The target is an HTH LytTR-type domain-containing protein from Cytophagales, and the sequence used here may be just one domain of it. LytTR domains are known as DNA-binding modules of bacterial regulators. The site in question spans a short strand, the loops around it and a helical stretch near the C-terminus.

Target sequence: MEKNFTPPLLVLSLSTPTTSVPIGAYEYARPADILYCQGDRNYSHVHLTNGRRVIVSLTLSILEARLAHGKFLRANRSNLLNMHHIKSYDGLRITLINGITVEVARRRRREVRVSLRLFSEKFYLKKKRCA

The binder is a 120-residue nanobody, and the starting design has no reliable modelled pose on the target.

Starting sequence: QVQLQESGGGLVQAGGSLRLSCAASGSSYTLNGMGWYRQAPGKQRELVAHSTSGGGPYYADSVKGRFTISRDNAKNTVYLQMNSLKPEDTAVYYCNANYGGPGGIFYDYWGQGTQVTVSS

Predicted starting complex, target first:
Amino acid sequence: MEKNFTPPLLVLSLSTPTTSVPIGAYEYARPADILYCQGDRNYSHVHLTNGRRVIVSLTLSILEARLAHGKFLRANRSNLLNMHHIKSYDGLRITLINGITVEVARRRRREVRVSLRLFSEKFYLKKKRCA
Amino acid sequence: QVQLQESGGGLVQAGGSLRLSCAASGSSYTLNGMGWYRQAPGKQRELVAHSTSGGGPYYADSVKGRFTISRDNAKNTVYLQMNSLKPEDTAVYYCNANYGGPGGIFYDYWGQGTQVTVSS
Repeated sequence: MEKNFTPPLLVLSLSTPTTSVPIGAYEYARPADILYCQGDRNYSHVHLTNGRRVIVSLTLSILEARLAHGKFLRANRSNLLNMHHIKSYDGLRITLINGITVEVARRRRREVRVSLRLFSEKFYLKKKRCA
Repeated sequence: QVQLQESGGGLVQAGGSLRLSCAASGSSYTLNGMGWYRQAPGKQRELVAHSTSGGGPYYADSVKGRFTISRDNAKNTVYLQMNSLKPEDTAVYYCNANYGGPGGIFYDYWGQGTQVTVSS
């Protein structure tokens, strides 16, 4: 376990869409280029915005941890969504910009609404901080 | 309130190019993303390309490699460069702007549309 590098706090605050993250299978991806990740037992499917799908032998939980610096939302045990690519949430399903819908696990629906509210208000509150 | 104005549509021969632009104005909310959708007669509106402030560009499979979306964030303007146009690209192209707002609500706004016609 102690083989893991603990990144400096400054590095975490500097995360940008251009910083690549190892997603497995000797592939790197910028969090911004990941549309969503889908778990399938011991494999995960990383769906990129360029249409590529990378199949990796990492669990969704491992990918979630590696993408923790980005704005990703766990909708259910099988789906990890990039919040920047969410178009809407109706209380049951999240719709991504490409039209795919993902059902939010029943016990997570309120938590997901809270997460999306904080994500949305972060953009709104940035305008107000200038005062 | 929010106003979206598309421009750059028109008639072009197959294999030609067009550049669409769309400027968004009139919202106090932070712009989350802008994109292009299209609708051909008798068909459903479909996503063509989308760009968010925190995400990389997305393209529909039918246009990937031929179309390029770009943004000028200072002007809240999105562009769609359309190359190697085909007759099946003929449609009304709509600009979409998505704003993040309070309460976890995303607001979608649509332009009036610009006609793109590709002759065979």

Residues are numbered sequentially along each chain, not by an antibody scheme, and every mutation is in the binder. All structures and changes in binding are computed predictions, with no measurement to confirm them.

## Variant 1

Gly56→Thr in CDR2 is paired with Phe106→Trp in CDR3. Without a settled starting pose, neither original residue has contacts to assign. Looking at this pair, the predicted binding verdict is favorable, and the variant becomes the best design so far.

Thr56 rests against the target's Ala32. Trp106 lies among the target's Ile86, Ser88, Tyr89, Leu116 and Phe119, hydrogen bonds to the Leu116 backbone, and pairs its own backbone with that of Tyr89. A large indole with a hydrogen-bond donor plausibly suits this mostly nonpolar patch, though the two mutations are not separated here.

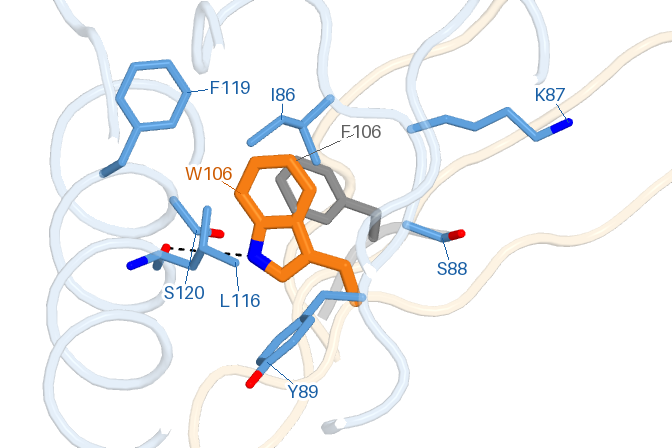
Phe106→Trp near the target's Ile86, Tyr89, Leu116 and Phe119, with the old side chain gray, the new one orange and target residues blue. Dashes in these pictures mark polar contacts in a single prediction; the description keeps to bonds found in a majority of the models.

## Variant 2

Asn98→Ile changes a CDR3 residue that lies against the target's Lys87 and hydrogen bonds to its backbone. Bottom line on Asn98→Ile: much poorer predicted binding.

The variant has no dependable pose. Isoleucine's side chain cannot hydrogen bond, so the interface at this stage may rely on that link.

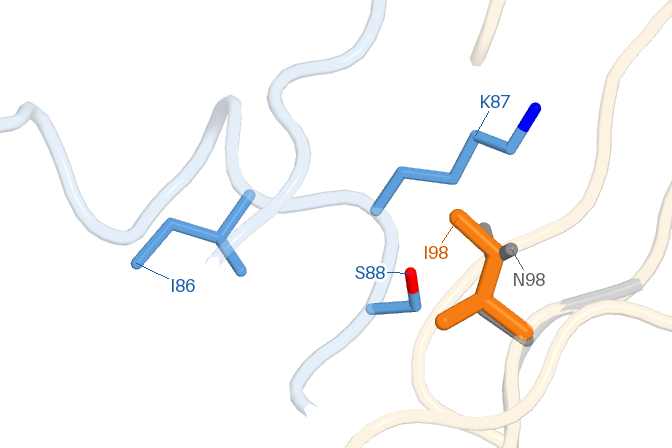
Asn98→Ile overlaid on the earlier pose, beside the target's Ile86, Lys87 and Ser88.

## Variant 3

Thr56→Tyr and Asn98→Arg alter the contacts with the target's Ala32 and Lys87, respectively. This variant, set against the best design so far, is predicted to be a far weaker binder.

No clear placement emerges. Arginine would bring positive charge next to Lys87, and tyrosine is much bulkier than threonine, so either could be responsible.

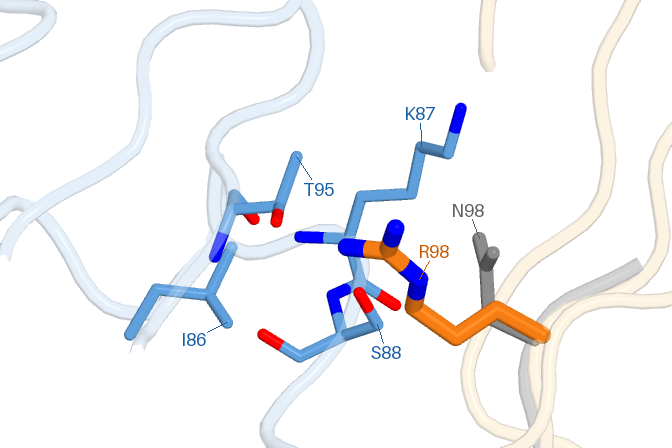
Asn98→Arg overlaid on the earlier pose, near the target's Lys87, Ser88 and Thr95.

## Variant 4

Gly103→Arg in CDR3 accompanies Trp106→Phe. The glycine's backbone hydrogen bonds to the target's Arg113, while the tryptophan occupies the patch around Leu116. Seemingly, this variant's predicted affinity is far lower than that of the best design so far.

Its position on the target is uncertain. Arg103 may repel Arg113, and phenylalanine lacks both the size and the ring NH of tryptophan.

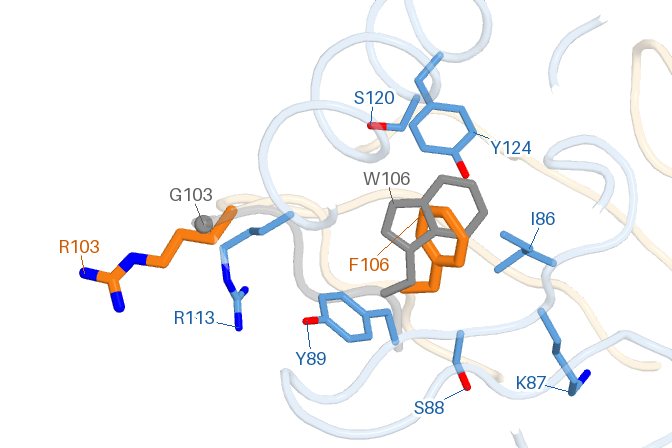
Trp106→Phe and Gly103→Arg, with the target's Ile86, Tyr89 and Arg113.

## Variant 5

Tyr58→Thr in CDR2 joins Gly103→Asn and Gly104→Leu. Tyr58 leans on the target's Thr49 and Ile97, Gly103 bonds to Arg113, and Gly104 grazes Tyr89, Arg113, Leu116 and Arg117. Looking at these three mutations, the computed verdict is strongly unfavorable.

The model settles on no pose. Leucine may not fit where Gly104 approaches the target's helix, but none of the three can be singled out.

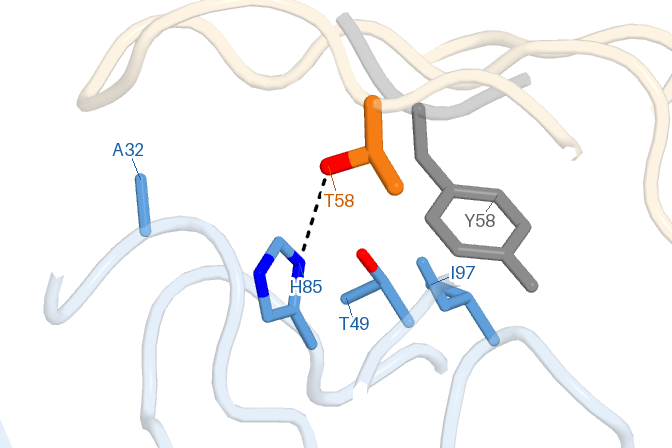
Tyr58→Thr near the target's Thr49, His85 and Ile97.

## Variant 6

Tyr58→Ala removes the ring that contacts the target's Thr49 and Ile97. Bottom line on Tyr58→Ala: greatly improved predicted binding. This is now the best design so far.

Ala58 still touches Thr49. The binder's framework Tyr37 now packs against the target's Ile97, and its Asp108 reaches the target's Ser88, while Asn98 loses its hydrogen bond to the Lys87 backbone. The ring at 58 may have been preventing the nanobody from seating well.

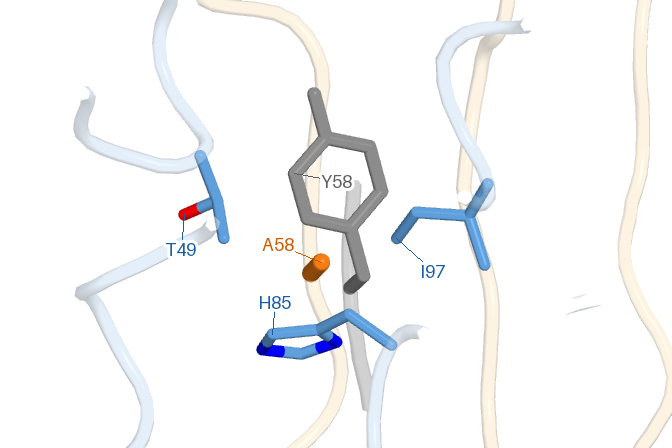
Tyr58→Ala beside the target's Thr49, His85 and Ile97.

## Variant 7

Ser53→Phe in CDR2 is combined with Asn98→Ile. Ser53 sits against the target's Tyr124, and Asn98 now only packs against Lys87. This variant, set against the best design so far, is predicted to be a roughly equivalent binder, and it is not carried forward.

Phe53 merely brushes the target's Phe123, and Ile98 keeps the Lys87 contact. The binder's Asn76 gains a hydrogen bond to the target's Lys127, while Asp108 leaves Ser88. Isoleucine may be tolerated this time because position 98 no longer has a hydrogen bond to lose.

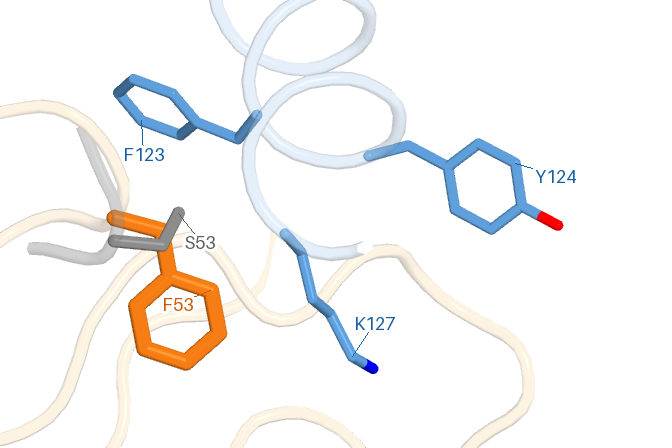
Ser53→Phe near the target's Phe123, Tyr124 and Lys127.

## Variant 8

Tyr59→Glu in CDR2 comes with Asp108→Gly in CDR3. Tyr59 only skims the target's Thr49 and Asn50, whereas Asp108 contacts Lys87 and Ser88 and forms a salt bridge with the lysine. Seemingly, the modelled affinity falls far below that of the best design so far.

No trustworthy pose remains. Removing the salt bridge is the likelier cause, although Glu59 may contribute.

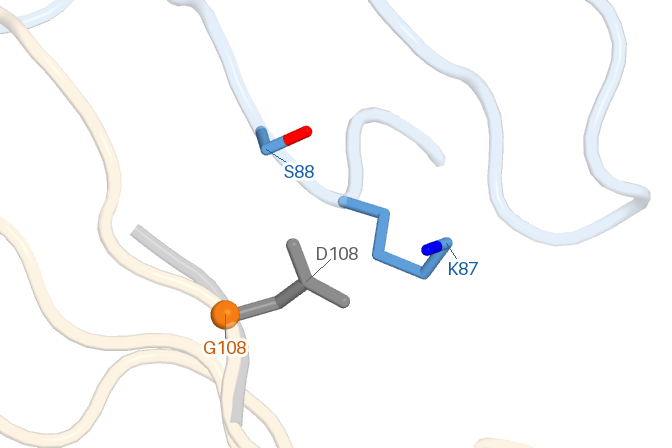
Asp108→Gly overlaid on the earlier pose, beside the target's Lys87 and Ser88.

## Variant 9

Ser28→Leu changes a CDR1 residue with no consistent target contact, and Asn98→Gln lengthens the side chain against the target's Lys87. Looking at this combination, the predicted verdict is clearly and heavily unfavorable.

The binder has no definite placement. Glutamine may be too long for the space at 98, or Leu28 may disturb CDR1, and the contacts do not say which.

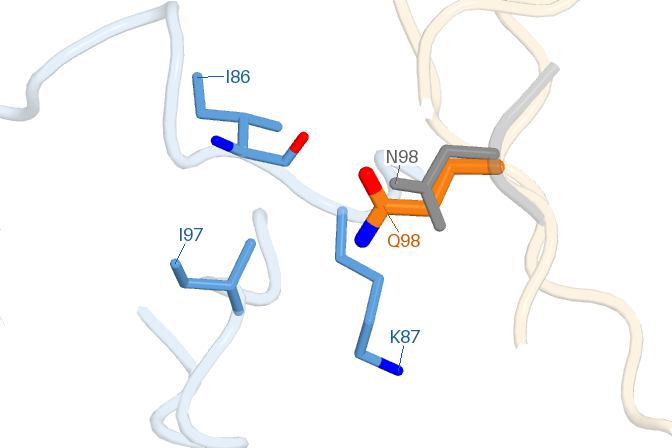
Asn98→Gln overlaid on the earlier pose, near the target's Ile86, Lys87 and Ile97.

## Variant 10

Asn32→Asp in CDR1 is paired with Ile105→Arg in CDR3. Asn32 hydrogen bonds to the target's Ser120 and touches Tyr124, while Ile105 lies against Tyr89 and Arg113. Bottom line on the pair: far poorer binding in the prediction.

The pose becomes unreliable. Aspartate gives up the amide donor, and arginine puts a positive charge in a nonpolar contact next to Arg113. Either could account for the result.

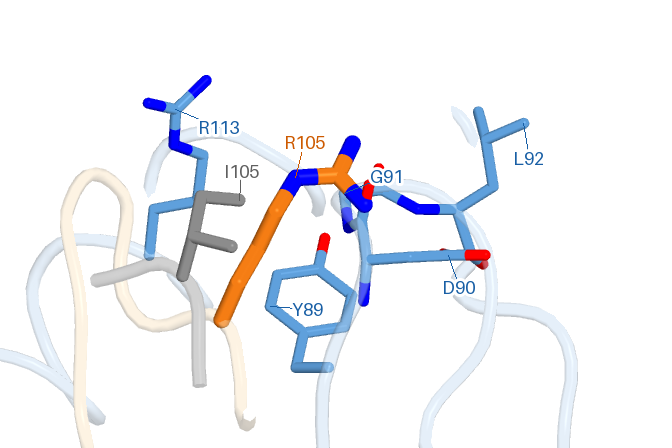
Ile105→Arg overlaid on the earlier pose, near the target's Tyr89, Asp90 and Arg113.

## Variant 11

Pro57→Ile in CDR2 joins Asn98→Ile and Gly103→Asp. Pro57 has no lasting target contact, Asn98 rests on the target's Lys87, and Gly103 bonds through its backbone to Arg113. This variant, set against the best design so far, is predicted to be a stronger binder and takes its place, with all three mutations kept.

Asp103 forms a salt bridge with Arg113, Ile98 packs against Lys87, and Ile57 makes no regular contact. The binder's Thr56 trades the target's Ala32 for packing and a hydrogen bond with His84. Its Asn76 bonds to the target's Lys126, and Asp108 loses touch with Ser88. The new charge pair is an attractive explanation, but it is not tested alone.

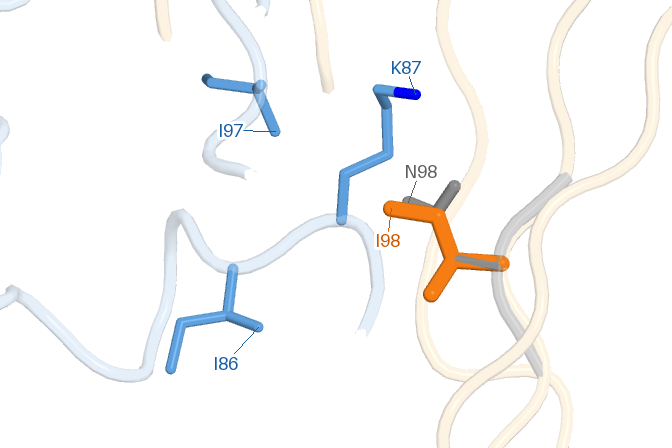
Asn98→Ile beside the target's Ile86, Lys87 and Ile97.

## Variant 12

Ile98→Pro again changes the residue lying against the target's Lys87. Seemingly, this variant's computed affinity is much lower than that of the best design so far.

No convincing pose is found. Proline has no backbone NH and restricts the chain, which probably distorts the base of CDR3.

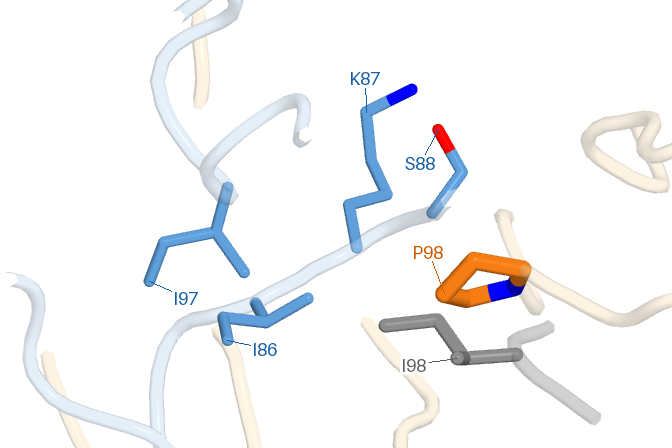
Ile98→Pro overlaid on the earlier pose, near the target's Ile86, Lys87 and Ser88.

## Variant 13

Tyr59→Val and Asp108→Arg replace, respectively, a light contact with the target's Thr49 and Asn50 and the salt bridge with Lys87. Looking at these two, the modelled binding verdict is sharply unfavorable.

The placement is again uncertain. Arg108 would turn attraction to Lys87 into repulsion. As in variant 8, however, Tyr59 changes too, so its role stays open.

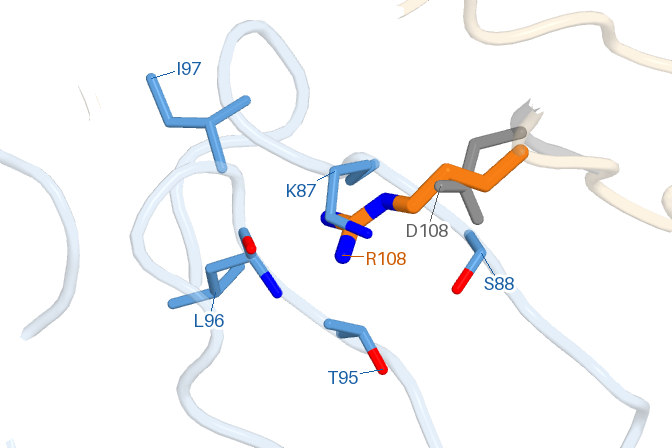
Asp108→Arg overlaid on the earlier pose, near the target's Lys87, Ser88 and Thr95.

## Variant 14

Ile105→Asp changes a side chain nestled against the target's Tyr89, Asp90 and Arg113. Bottom line on Ile105→Asp: much poorer binding is predicted.

The variant finds no secure pose. Although Arg113 is close, aspartate gives up nonpolar packing and brings a like charge toward Asp90. Together with variant 10, this suggests that the position wants a hydrophobic side chain more than either charge.

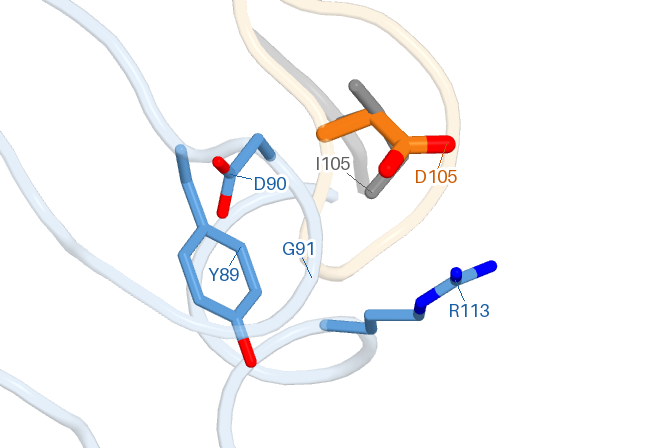
Ile105→Asp overlaid on the earlier pose, among the target's Tyr89, Asp90 and Arg113.

## Variant 15

Ser53→Ala, Ala58→Leu and Ile105→Ser come together. Ser53 touches the target's Tyr124, Ala58 touches Thr49, and Ile105 contacts Tyr89, Asp90 and Arg113. This variant, set against the best design so far, is expected to be a much weaker binder.

It has no well-defined pose. Serine thins the packing at 105 and leucine restores bulk at 58. Both fit earlier results, though no single mutation can be blamed.

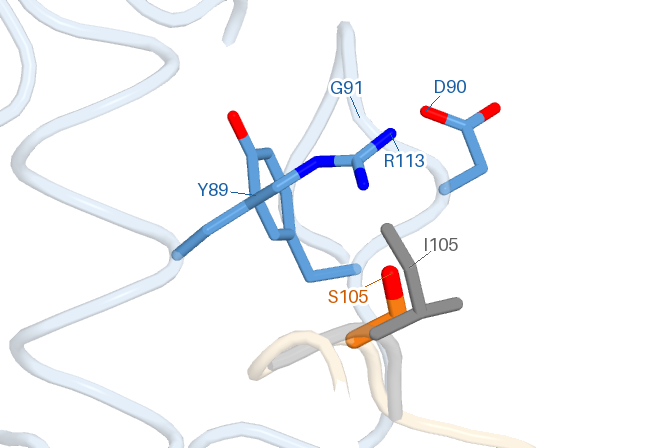
Ile105→Ser overlaid on the earlier pose, near the target's Tyr89, Asp90 and Arg113.

## Variant 16

Asn32→Ser shortens the residue that hydrogen bonds to the target's Ser120 and lies against Tyr124. Seemingly, the predicted affinity is far below that of the best design so far.

The model cannot place the binder with confidence. Serine is polar but probably too short to keep both contacts. Variant 10 is also consistent with a need for the amide itself.

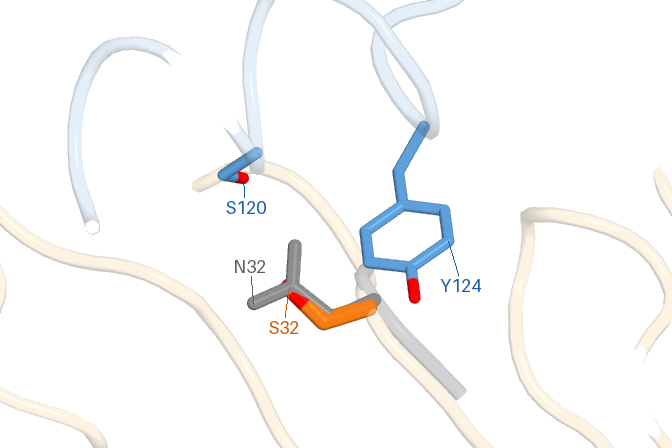
Asn32→Ser overlaid on the earlier pose, beside the target's Ser120 and Tyr124.

## Variant 17

Trp106→Phe is now made alone. The tryptophan contacts the target's Ile86, Ser88, Leu116, Phe119 and Ser120, and hydrogen bonds with the backbones of Tyr89 and Leu116. Looking at Trp106→Phe, the predicted verdict is strongly unfavorable.

The pose is lost despite keeping an aromatic ring. Phenylalanine covers less surface and cannot donate a side-chain hydrogen bond, which likely explains the drop. The result supports a major role for tryptophan in variant 1.

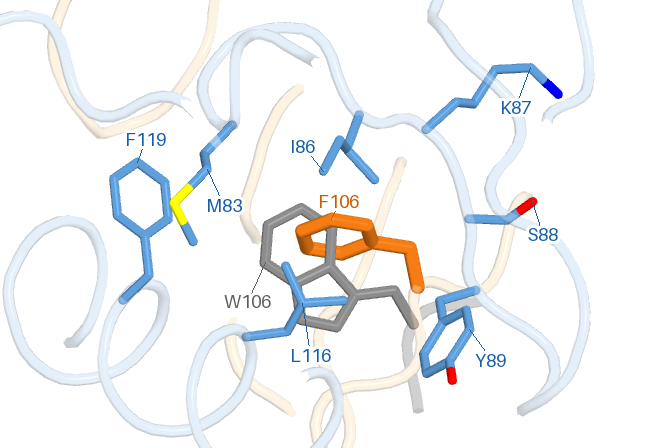
Trp106→Phe overlaid on the earlier pose, among the target's Ile86, Tyr89, Leu116 and Phe119.

## Variant 18

Leu31→Arg in CDR1 joins Gly54→Ala in CDR2 and Asp108→Asn. Leu31 grazes the target's Tyr124, Gly54 grazes Phe123 and Tyr124, and Asp108 pairs with Lys87. Bottom line on these three: far poorer computed binding.

No reliable pose results. Asparagine keeps aspartate's shape without its charge, again pointing to the salt bridge, but the changes near Tyr124 could also matter.

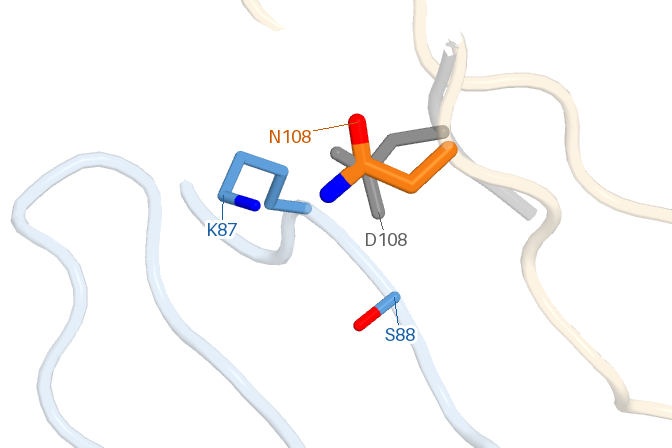
Asp108→Asn overlaid on the earlier pose, beside the target's Lys87 and Ser88.

## The resulting design

Variant 11 is the best overall, carrying Gly56→Thr, Pro57→Ile, Tyr58→Ala, Asn98→Ile, Gly103→Asp and Phe106→Trp. It is predicted to bind far better than the starting design, with a confidently modelled interface.

Final sequence: QVQLQESGGGLVQAGGSLRLSCAASGSSYTLNGMGWYRQAPGKQRELVAHSTSGGTIAYADSVKGRFTISRDNAKNTVYLQMNSLKPEDTAVYYCNAIYGGPDGIWYDYWGQGTQVTVSS

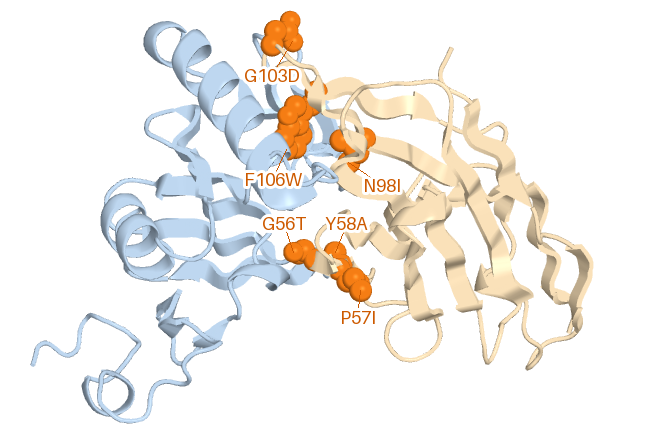
The whole final complex, with the target pale blue, the binder pale orange and side chains that differ from the start as orange spheres.

## What this target wants

The predictions favor an interface built on CDR3. They call for tryptophan at binder position 106, against the target's Ile86, Leu116 and Phe119, and a hydrophobic residue such as isoleucine at 105, against Tyr89 and Arg113. They also favor aspartates at 103 and 108, facing the target's Arg113 and Lys87, although neither is tested alone. Position 98 accepts asparagine or isoleucine, the latter only in designs that already have Ala58.

Outside CDR3, the predictions favor Asn32 against the target's Ser120 and Tyr124, and a small residue at 58 beside Thr49. In the final model, the binder's Thr56 bonds to the target's His84, its Thr30, Thr52 and Ser53 gather around Tyr124, and its Tyr37, Leu47 and His50 meet Ile97.

On this evidence, avoid phenylalanine at 106, charged or small polar residues at 105, proline at 98, serine at 32 and bulk at 58. Removing the acid at 108, or placing arginine opposite the target's Lys87 or Arg113, also accompanies large predicted losses, though always alongside other mutations.